# Reading the interface of a minibinder against enoyl-CoA hydratase

The target is enoyl-CoA hydratase from Pseudomonadota.

Target sequence: MSEVLVRTEGRVGVITLNRPAQMNALNSALMDALGAALLKFDADPEIGAIVITGNEKAFAAGADIAEMADFSYSDVYANSFITRNWETIRQIRKPVLAAVAGVALGGGCELALSCDIIIAASSARFGLPEVKLALLPGAGGTQRLPRAIGKAKAMDMCLSARLMDAEEAERSGLVSRVVPEAELLTQTLALATKIASFSLPALMVMKEAVNRAYESSLAEGILFERRELYARFASEDAREGMHAFLQKRPAIFTHR

Starting binder sequence: RRRRRRDDDDFDYGLTEEEAKELYRLYKKSGLLAVFDTLKKDFGLSVDDAIDYVFFYLYRYRNR

This is the structural model for those sequences.
């Protein structure tokens, strides 16, 4: 059985994390397969958005403790344990949505935080509980979590190892929507399909521009935004979008 | 007043040592999900407590 399952639904690439007996604990084989699937969908001109999901019990249970319990400092540093396969999602230019039910813990929470949009089922539980193992999050958790929910709740979660439920996650800004359990994948795919119907070059630069708010000064981010706006006027899709709007018809984008 | 159920200092969740060893054997045989479901179904743990046990206390009883 493959550690991830992939399929397409129209212009949406769907990746299902597939170690259900282990609650999708993120071992090296799963992370390698996830990275490969992400890169394949990112390169596919027929794909406009990517969805990552697990199952109703778990999105991902964190790093695989059985895999790493006997690692030394030399093992993790010399082999680039984190950077080999955990950073691939940062290279993805297309929109990535996480559909989260059940647990998203440690590295699983970090994976969800690395997605552009998180949709949660009412069963979702988020946490960065690595302190219970005298460890730290290794894939950006201490940096992305406070940017999403603010310092106070991020410190509370990181230092106490407490979990955040779906309702608090939406209220805090960790997830954009909470949906009924049975509707998680249906509603996430509907949103992803809508996103994928828009111009892909515009989506990719929109994602880059929003992310720059967290990596540069306001003034530099606005300069980037302005220049990318001007560049859109050279695209076929911007002309189609404006003409379709004036003609009161749906736009038909060619992603150019 | 007595600190409730999820007493922050009570990481054994009321299991005996024998029960904890049995859960570790179940983990080895059937995986984390089987233990999670057993904790909820047979031991009455809340979702949050079962999560906490499965990911952070289960390994205390590995037989090495």
């Amino acid at each position: 059985m493959s550690e991830v399952l992939v399929r397409t639904e129209g212009r949406v690439g769907v990746i299902t994390l597939n170690r259900p007996a282990q609650m999708n604990a993120l071992n090296s084989a799963l992370m390698d397969a996830l990275g490969a699937a992400l890169l394949k969908f990112d390169a596919d001109p027929e794909i406009g958005a990517i969805v990552i999901t697990g199952n109703e019990k778990a999105f991902a249970a964190g790093a695989d403790i059985a895999e790493m319990a006997d690692f030394s400092y030399s093992d993790v540093y010399a082999n680039s344990f984190i950077t080999r396969n955990w950073e691939t999602i940062r290279q993805i230019r297309k929109p990535v949505l996480a559909a989260v039910a059940g647990v998203a813990l440690g590295g699983g929470c970090e994976l969800a935080l690395s997605c552009d949009i998180i949709i949660a089922a009412s069963s979702a539980r988020f946490g960065l509980p690595e302190v219970k193992l005298a460890l730290l999050p290794g894939a950006g958790g201490t940096q992305r979590l406070p940017r999403a929910i603010g310092k106070a709740k991020a410190m509370d979660m990181c230092l106490s190892a407490r979990l955040m439920d779906a309702e608090e996650a939406e209220r805090s800004g960790l997830v954009s929507r909470v949906v009924p359990e049975a509707e998680l994948l249906t509603q996430t795919l509907a949103l992803a399909t809508k996103i994928a119907s828009f111009s892909l070059p515009a989506l990719m630069v929109m994602k880059e521009a929003v992310n720059r708010a967290y990596e540069s000064s306001l003034a530099e981010g606005i300069l980037f935004e302005r220049r990318e706006l001007y560049a859109r006027f050279a695209s076929e899709d911007a002309r189609e979008g404006m003409h379709a709007f004036l003609q009161k018809r749906p736009a038909i984008f060619t992603h150019r | 007043r007595r600190r409730r159920r999820r007493d922050d200092d009570d990481f054994d969740y009321g299991l005996t040592e024998e029960e904890a060893k049995e859960l570790y054997r179940l983990y080895k045989k059937s995986g984390l999900l089987a233990v999670f479901d057993t904790l909820k179904k047979d031991f009455g743990l809340s979702v949050d407590d079962a999560i906490d046990y499965v990911f952070f206390y289960l390994y205390r009883y590995r037989n090495r």

Every structure and every effect on binding described here is a computed prediction, not a measurement.

## Hydrophobic contacts on helices 2 and 3

Design 1 makes the substitutions L33F, V47Y, F55L and F56D in the binder. On helix 2, L33 lies against target A21, M23 and K57. On helix 3, V47 grazes target R125, F55 meets target M23, A61 and L105, and F56 covers target P129, K132 and L133. Predicted binding is far weaker than for the start, and no reliable pose emerges. Placing a charge against largely nonpolar surface is one possible cost.

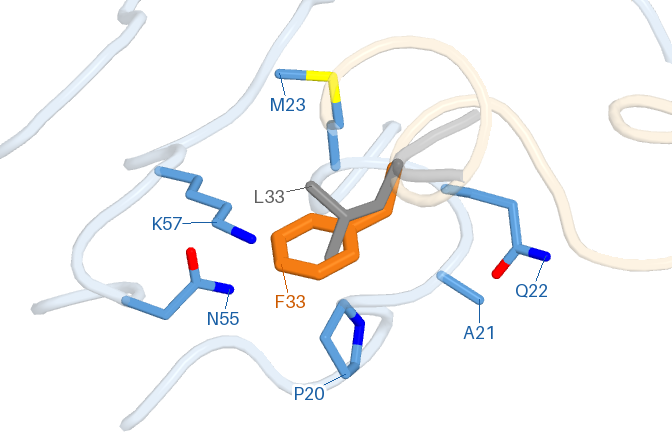
L33F near target A21, M23 and K57, with the old side chain gray, the new one orange and target residues blue. Only one of the repeated predictions is pictured each time, with dashes for its possible hydrogen bonds; the text goes by what most predictions agree on, which may be fewer bonds.

Design 2 tries Y27E, L32F, K40R and F56H. Binder Y27, on helix 1, brushes target Q22 and A66. L32 rests on target Q22 and M23, K40 sits near the like charge of target K57, and F56 covers the patch around target L133. Predicted affinity is much lower than the start's. The binder's placement is uncertain, so contacts cannot identify the cause.

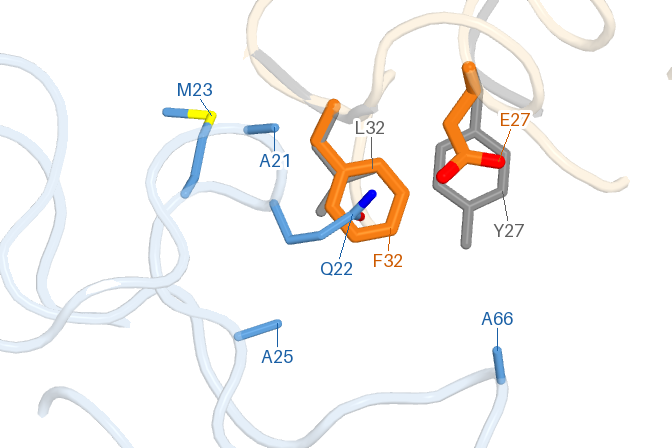
L32F and Y27E with target A21, Q22, M23 and A66.

Design 3 combines Y27T, L33S, F55I and R64Y. Binder L33 and F55 both touch target M23, while Y27 is peripheral and the terminal R64 has no lasting contact. Computed binding goes down sharply, leaving the start as the running best. There is no dependable pose, but a small, polar serine plausibly leaves bare the surface that leucine covers.

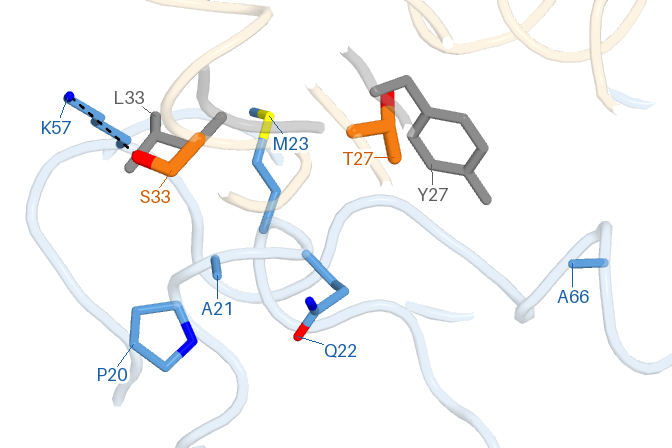
L33S and Y27T with target A21, Q22, M23, K57 and A66.

Design 4 introduces F36Y, K40L, I51V and F56T. Binder F36 leans on target M23, K40 neighbors target K57, I51 meets target V103, R125 and L163, and F56 spans target P129, K132 and L133. This is a better predicted binder, and all four substitutions enter the running best.

Binder Y36 keeps target M23, V51 settles on target L105 and L163, and T56 only skims target K132. Binder F55 leaves target A61 and gains I65 and P129. L40 makes no steady contact, but no longer presents a positive charge to target K57. Relief of repulsion and repacking of helix 3 could both help, and neither is tested separately.

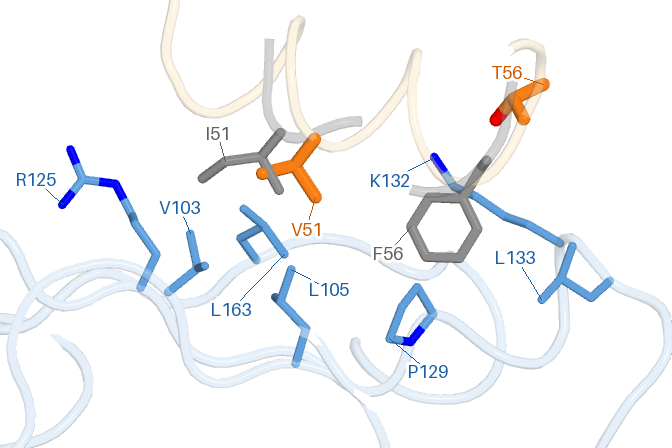
I51V and F56T with target L105, P129, K132, L133 and L163.

## Around target M23, I65 and K132

Design 5 pairs L33W with D52E. Besides its side-chain packing, binder L33 shares a backbone hydrogen bond with target A21, and binder D52 forms a salt bridge with target K132. The design is predicted to bind far more weakly than the running best, with no well-defined pose. Tryptophan may be too bulky for the leucine's site, although the longer acid could also contribute.

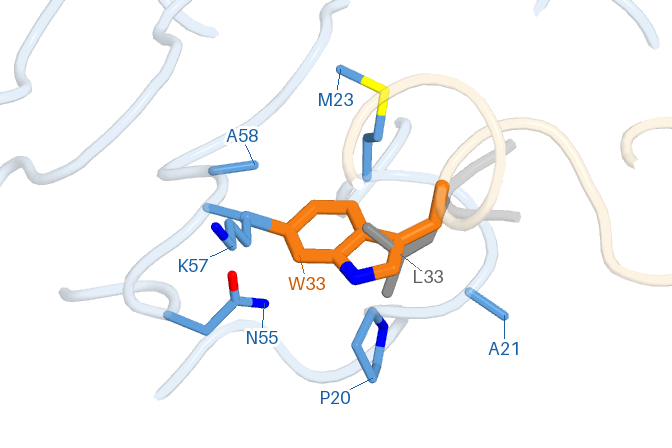
L33W beside target A21, M23 and K57.

Design 6 makes K28E and Y59M. Binder K28, on helix 1, has no regular partner on the target, and Y59, on helix 3, lies against target I65. Predicted affinity is about the same, and the running best stays. E28 makes no steady contact, while M59 still reaches target I65, suggesting that this contact does not require a ring.

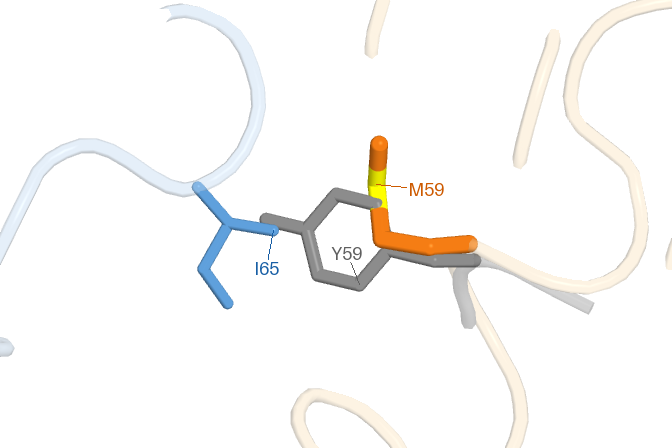
Y59M beside target I65.

Design 7 brings L32V, L40H, D52F and F55H. Binder L32 hydrogen-bonds through its backbone to target A21 and Q22, L40 has no steady partner, and D52 pairs with target K132. F55 now spreads across target I65, L105, P129, K132 and L133. Computed binding goes down steeply, and the binder cannot be placed reliably. Removing a salt bridge while making a hydrophobic contact more polar is a plausible part of the reason.

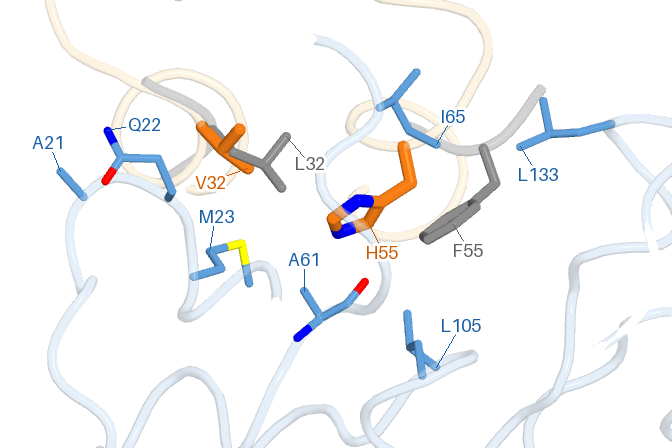
F55H and L32V with target A21, Q22, M23, I65, L105 and L133.

Design 8 tries L32F and V51M, replacing the leucine on target Q22 and M23 and the valine on target L105 and L163. It is a much poorer predicted binder. Yet binder F32 keeps the packing and the hydrogen bond to target A21, M51 reaches target M23, V103 and L105, and T56 gains target L133. The backbone bond to target Q22 and the contact from position 51 to target L163 disappear, so the larger side chains may disturb how the helices sit.

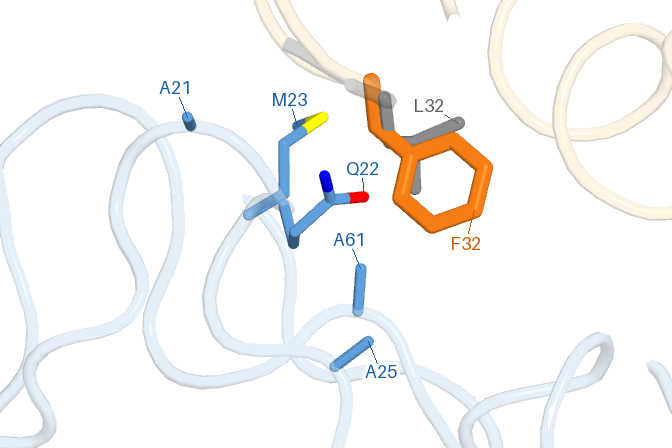
L32F beside target A21, Q22 and M23.

Design 9 combines L32Q, Y36W, V51F and D52W. Binder L32 and Y36 share target M23, V51 touches target L105 and L163, and D52 pairs with target K132. Predicted binding is far weaker. Q32 and W36 retain target M23, F51 meets target L105 and P129, and W52 lies on target P129, K132 and A161. The salt bridge and the bond to target Q22 are gone, and binder F55 loses target P129. The added bulk may displace more useful interactions.

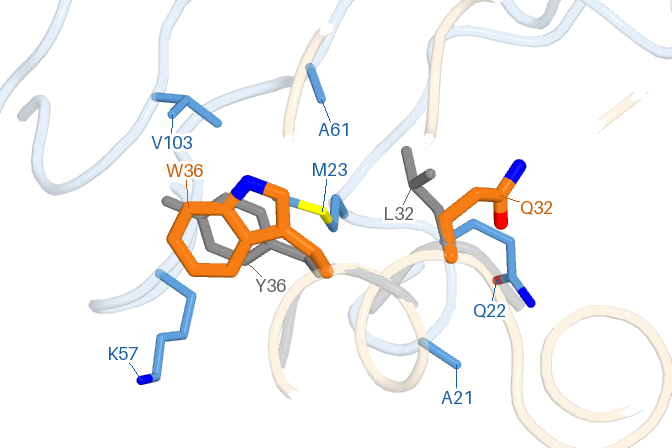
L32Q and Y36W with target A21, Q22, M23 and K57.

## Helix 3 and the edges of the interface

Design 10 makes V47Y and F55I. Binder V47 lightly touches target V103 and R125, while F55 reaches from target I65 and L105 to P129, K132 and L133. Predicted affinity is lower. Y47 finds no steady partner and I55 keeps only target P129, although T56 gains target L133. Reduced packing in this combination may explain the loss, but either substitution could be behind it.

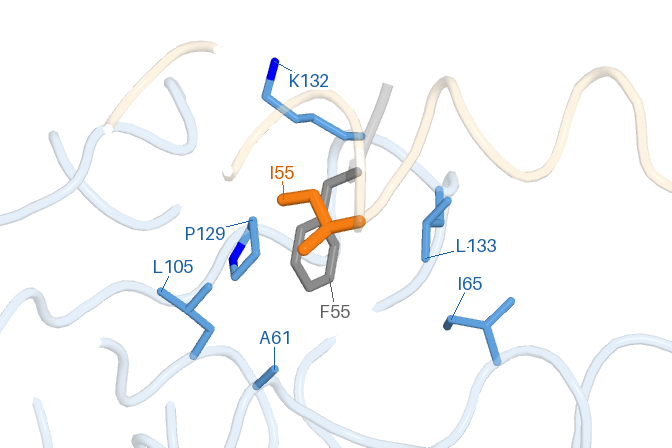
F55I among target I65, L105, P129, K132 and L133.

Design 11 introduces Y27F, G31M, D52K and F55E. Binder Y27 and the loop residue G31 both graze target Q22, while D52 and F55 both engage target K132. The design is predicted to bind much more weakly and yields no trustworthy pose. Chemistry suggests that the new lysine would repel target K132, and that glutamate would suit the phenylalanine's hydrophobic surroundings poorly.

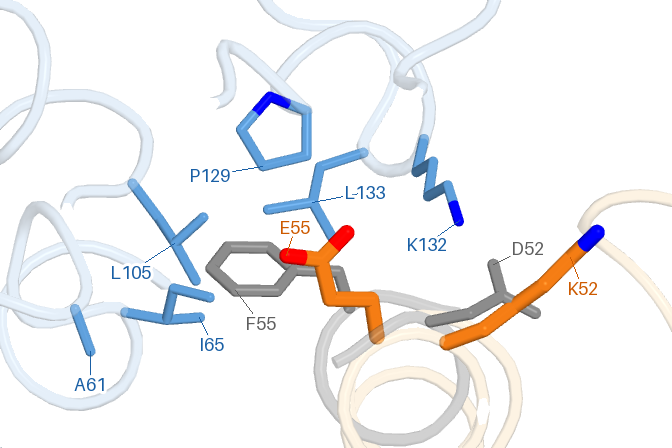
F55E and D52K laid onto the earlier design's pose, with target L105, P129, K132 and L133.

Design 12 tries R5A, E17P, Y57H and Y59M. Of the binder residues replaced, only Y59 has a steady partner, target I65. Computed binding is essentially unchanged, and design 4 remains the running best. None of the new residues holds a contact, not even M59, which suggests that touching target I65 from this position adds little.

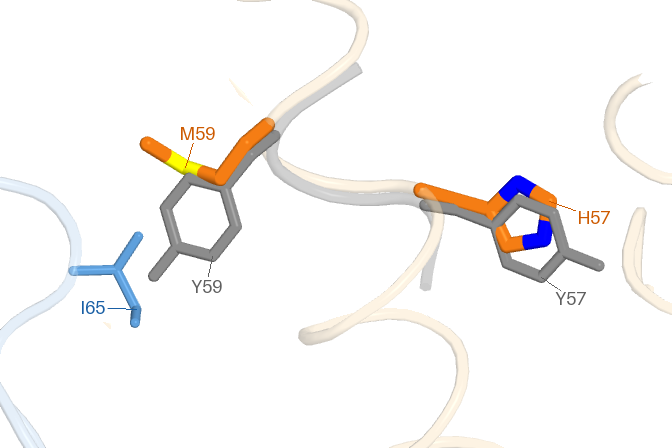
Y59M and Y57H with target I65.

Design 13 pairs D52E with T56I. Binder D52 forms the salt bridge to target K132, which T56 just brushes. Predicted binding is weaker. E52 preserves the bridge and I56 adds packing against target K132 and L133, but binder F55 loses target I65. The larger residues may gain local contact at the expense of their neighbor's fit.

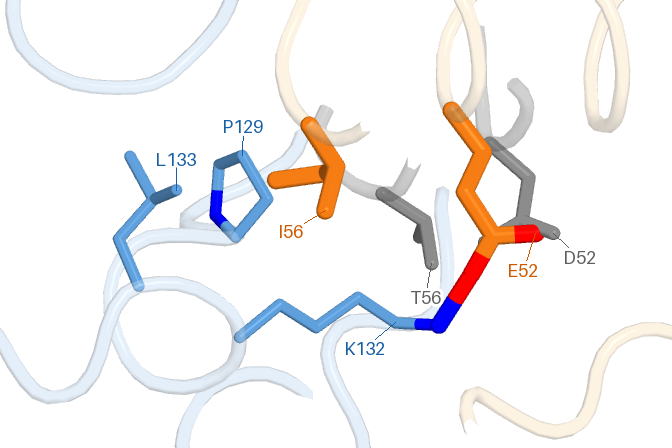
T56I and D52E with target P129, K132 and L133.

Design 14 makes Y13F, Y36F, V51I and Y59F. Binder Y13 lies in a loop without steady contact, Y36 meets target M23, V51 meets target L105 and L163, and Y59 meets target I65. Predicted affinity holds about level, so nothing is carried forward. Those contacts all persist, and I51 adds target V103. The tyrosine hydroxyls appear dispensable, and position 51 seems to accept either branched residue.

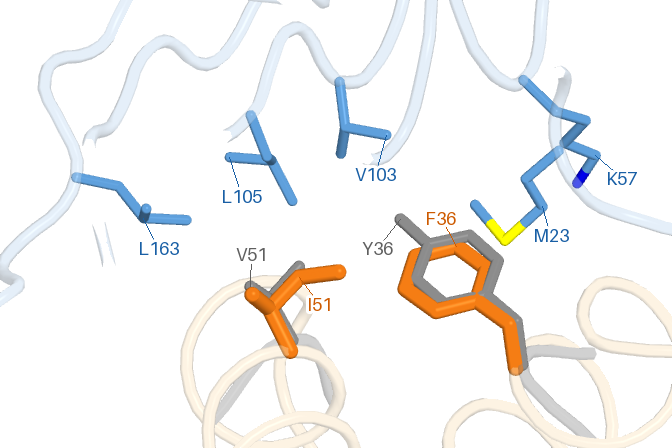
V51I and Y36F with target M23, V103, L105 and L163.

## The salt bridges to target K57 and K132

Design 15 introduces D37A and D52G, replacing the binder aspartates that pair with target K57 and K132, respectively. Computed binding goes down. A37 has no lasting contact, and G52 scarcely reaches target K132. The lost charge pairs are the likely cost, though glycine may also loosen helix 3.

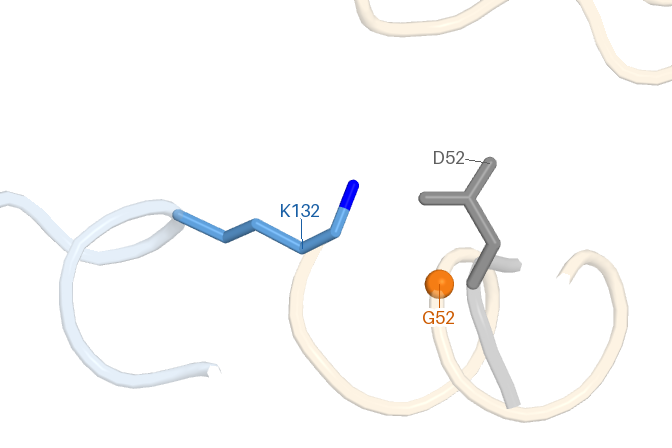
D52G beside target K132.

Design 16 tries L40F and D52F. Binder L40 has no steady partner, and D52 bridges to target K132. The result is a poorer predicted binder. F40 likewise finds no partner, and F52 lies against target K132 without balancing its charge. The bridge from binder D37 to target K57 also disappears. Nonpolar contact apparently does not make up for these charge pairs.

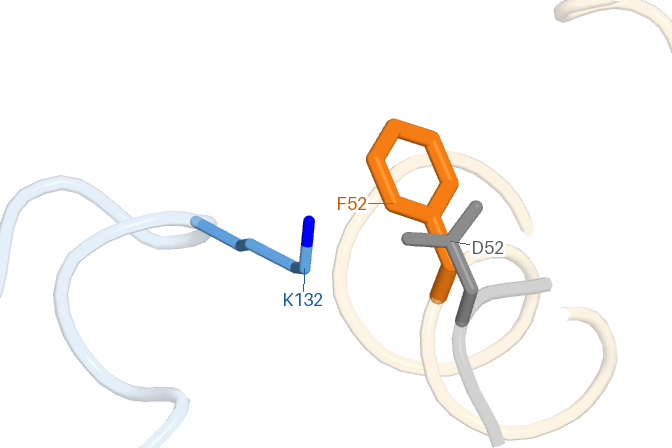
D52F beside target K132.

## The patches at target A21 and P129

Design 17 combines S30D and F55I. Binder S30, on helix 1, grazes target A21, and F55 contacts target I65, L105, P129, K132 and L133. The design is predicted to bind more tightly and becomes the running best, keeping both substitutions.

D30 still only grazes target A21, I55 retains target P129, K132 and L133, and binder K41 now approaches the like charge of target K57. These contacts do not explain the gain. F55I also appears in design 10, with the opposite outcome, so the accompanying substitution evidently matters.

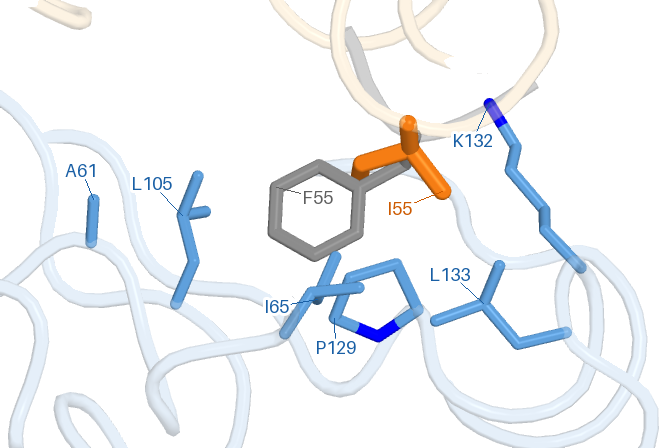
F55I with target I65, L105, P129, K132 and L133.

Design 18 makes L32R, V51I, V54A and I55F. Binder L32 sits against target Q22 and M23, V51 against target L105 and L163, and I55 against target P129, K132 and L133. V54 has no steady target contact. Predicted affinity is far lower than for the new running best.

R32 still hydrogen-bonds to target A21 and Q22, I51 adds target V103 and R125, and binder D48 gains a salt bridge to that arginine. F55 faces target M23, A61 and L105, as it does in the start. The binder may be slipping back toward its original seating, but no single substitution can be blamed.

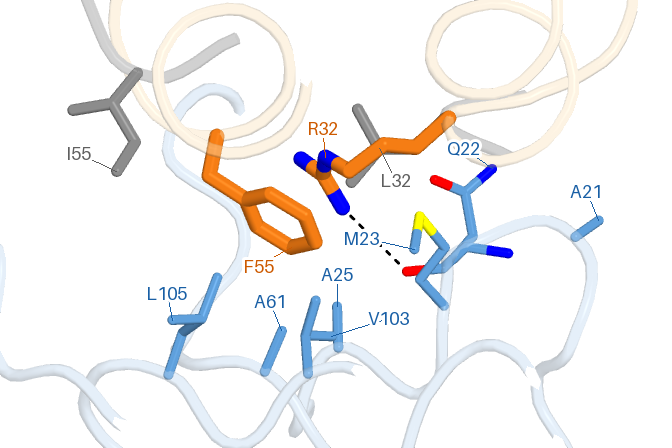
L32R and I55F with target A21, Q22, M23, A61 and L105.

## The interface as a whole

The best design overall is design 17, which carries S30D, F36Y, K40L, I51V, F55I and F56T. Its predicted binding is far stronger than the start's, and its interface is modelled with confidence.

Final binder sequence: RRRRRRDDDDFDYGLTEEEAKELYRLYKKDGLLAVYDTLLKDFGLSVDDAVDYVITYLYRYRNR

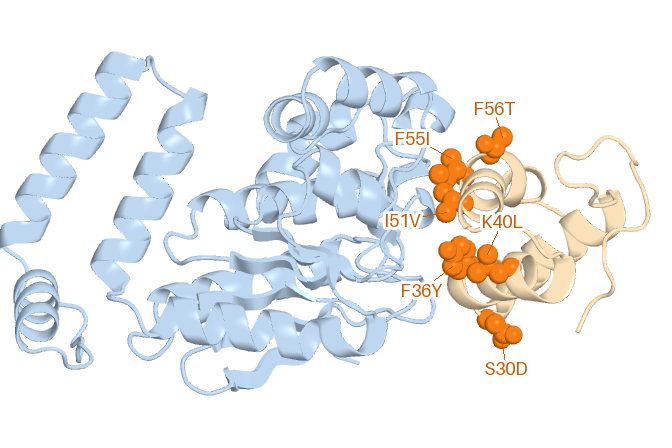
The whole final complex, with the target pale blue, the binder pale orange and side chains that differ from the start as orange spheres.

On binder helix 2, the predictions favor leucines at 32 and 33, whose backbones hydrogen-bond to target A21 while their side chains cover the area around target M23. Every design replacing either has much weaker predicted binding, although each also carries other substitutions. Position 36 accepts phenylalanine or tyrosine against target M23.

On binder helix 3, they favor hydrophobic residues of moderate size: valine or isoleucine at 51 against target L105 and L163, and isoleucine or phenylalanine at 55 toward target P129 and L133, with a small threonine beside it at 56. Position 59 is more permissive.

Around this core, the favored designs keep binder D37 paired with target K57 and binder D52 with target K132, and leave position 40 uncharged. The final model also pairs binder R62 with target D70. Every design replacing D52 has lower predicted affinity, even with glutamate, though none changes it alone. With the same caution, the predictions argue against polar residues at 55 and against methionine or phenylalanine at 51. On this target, a larger side chain that touches more surface is no guarantee of stronger predicted binding.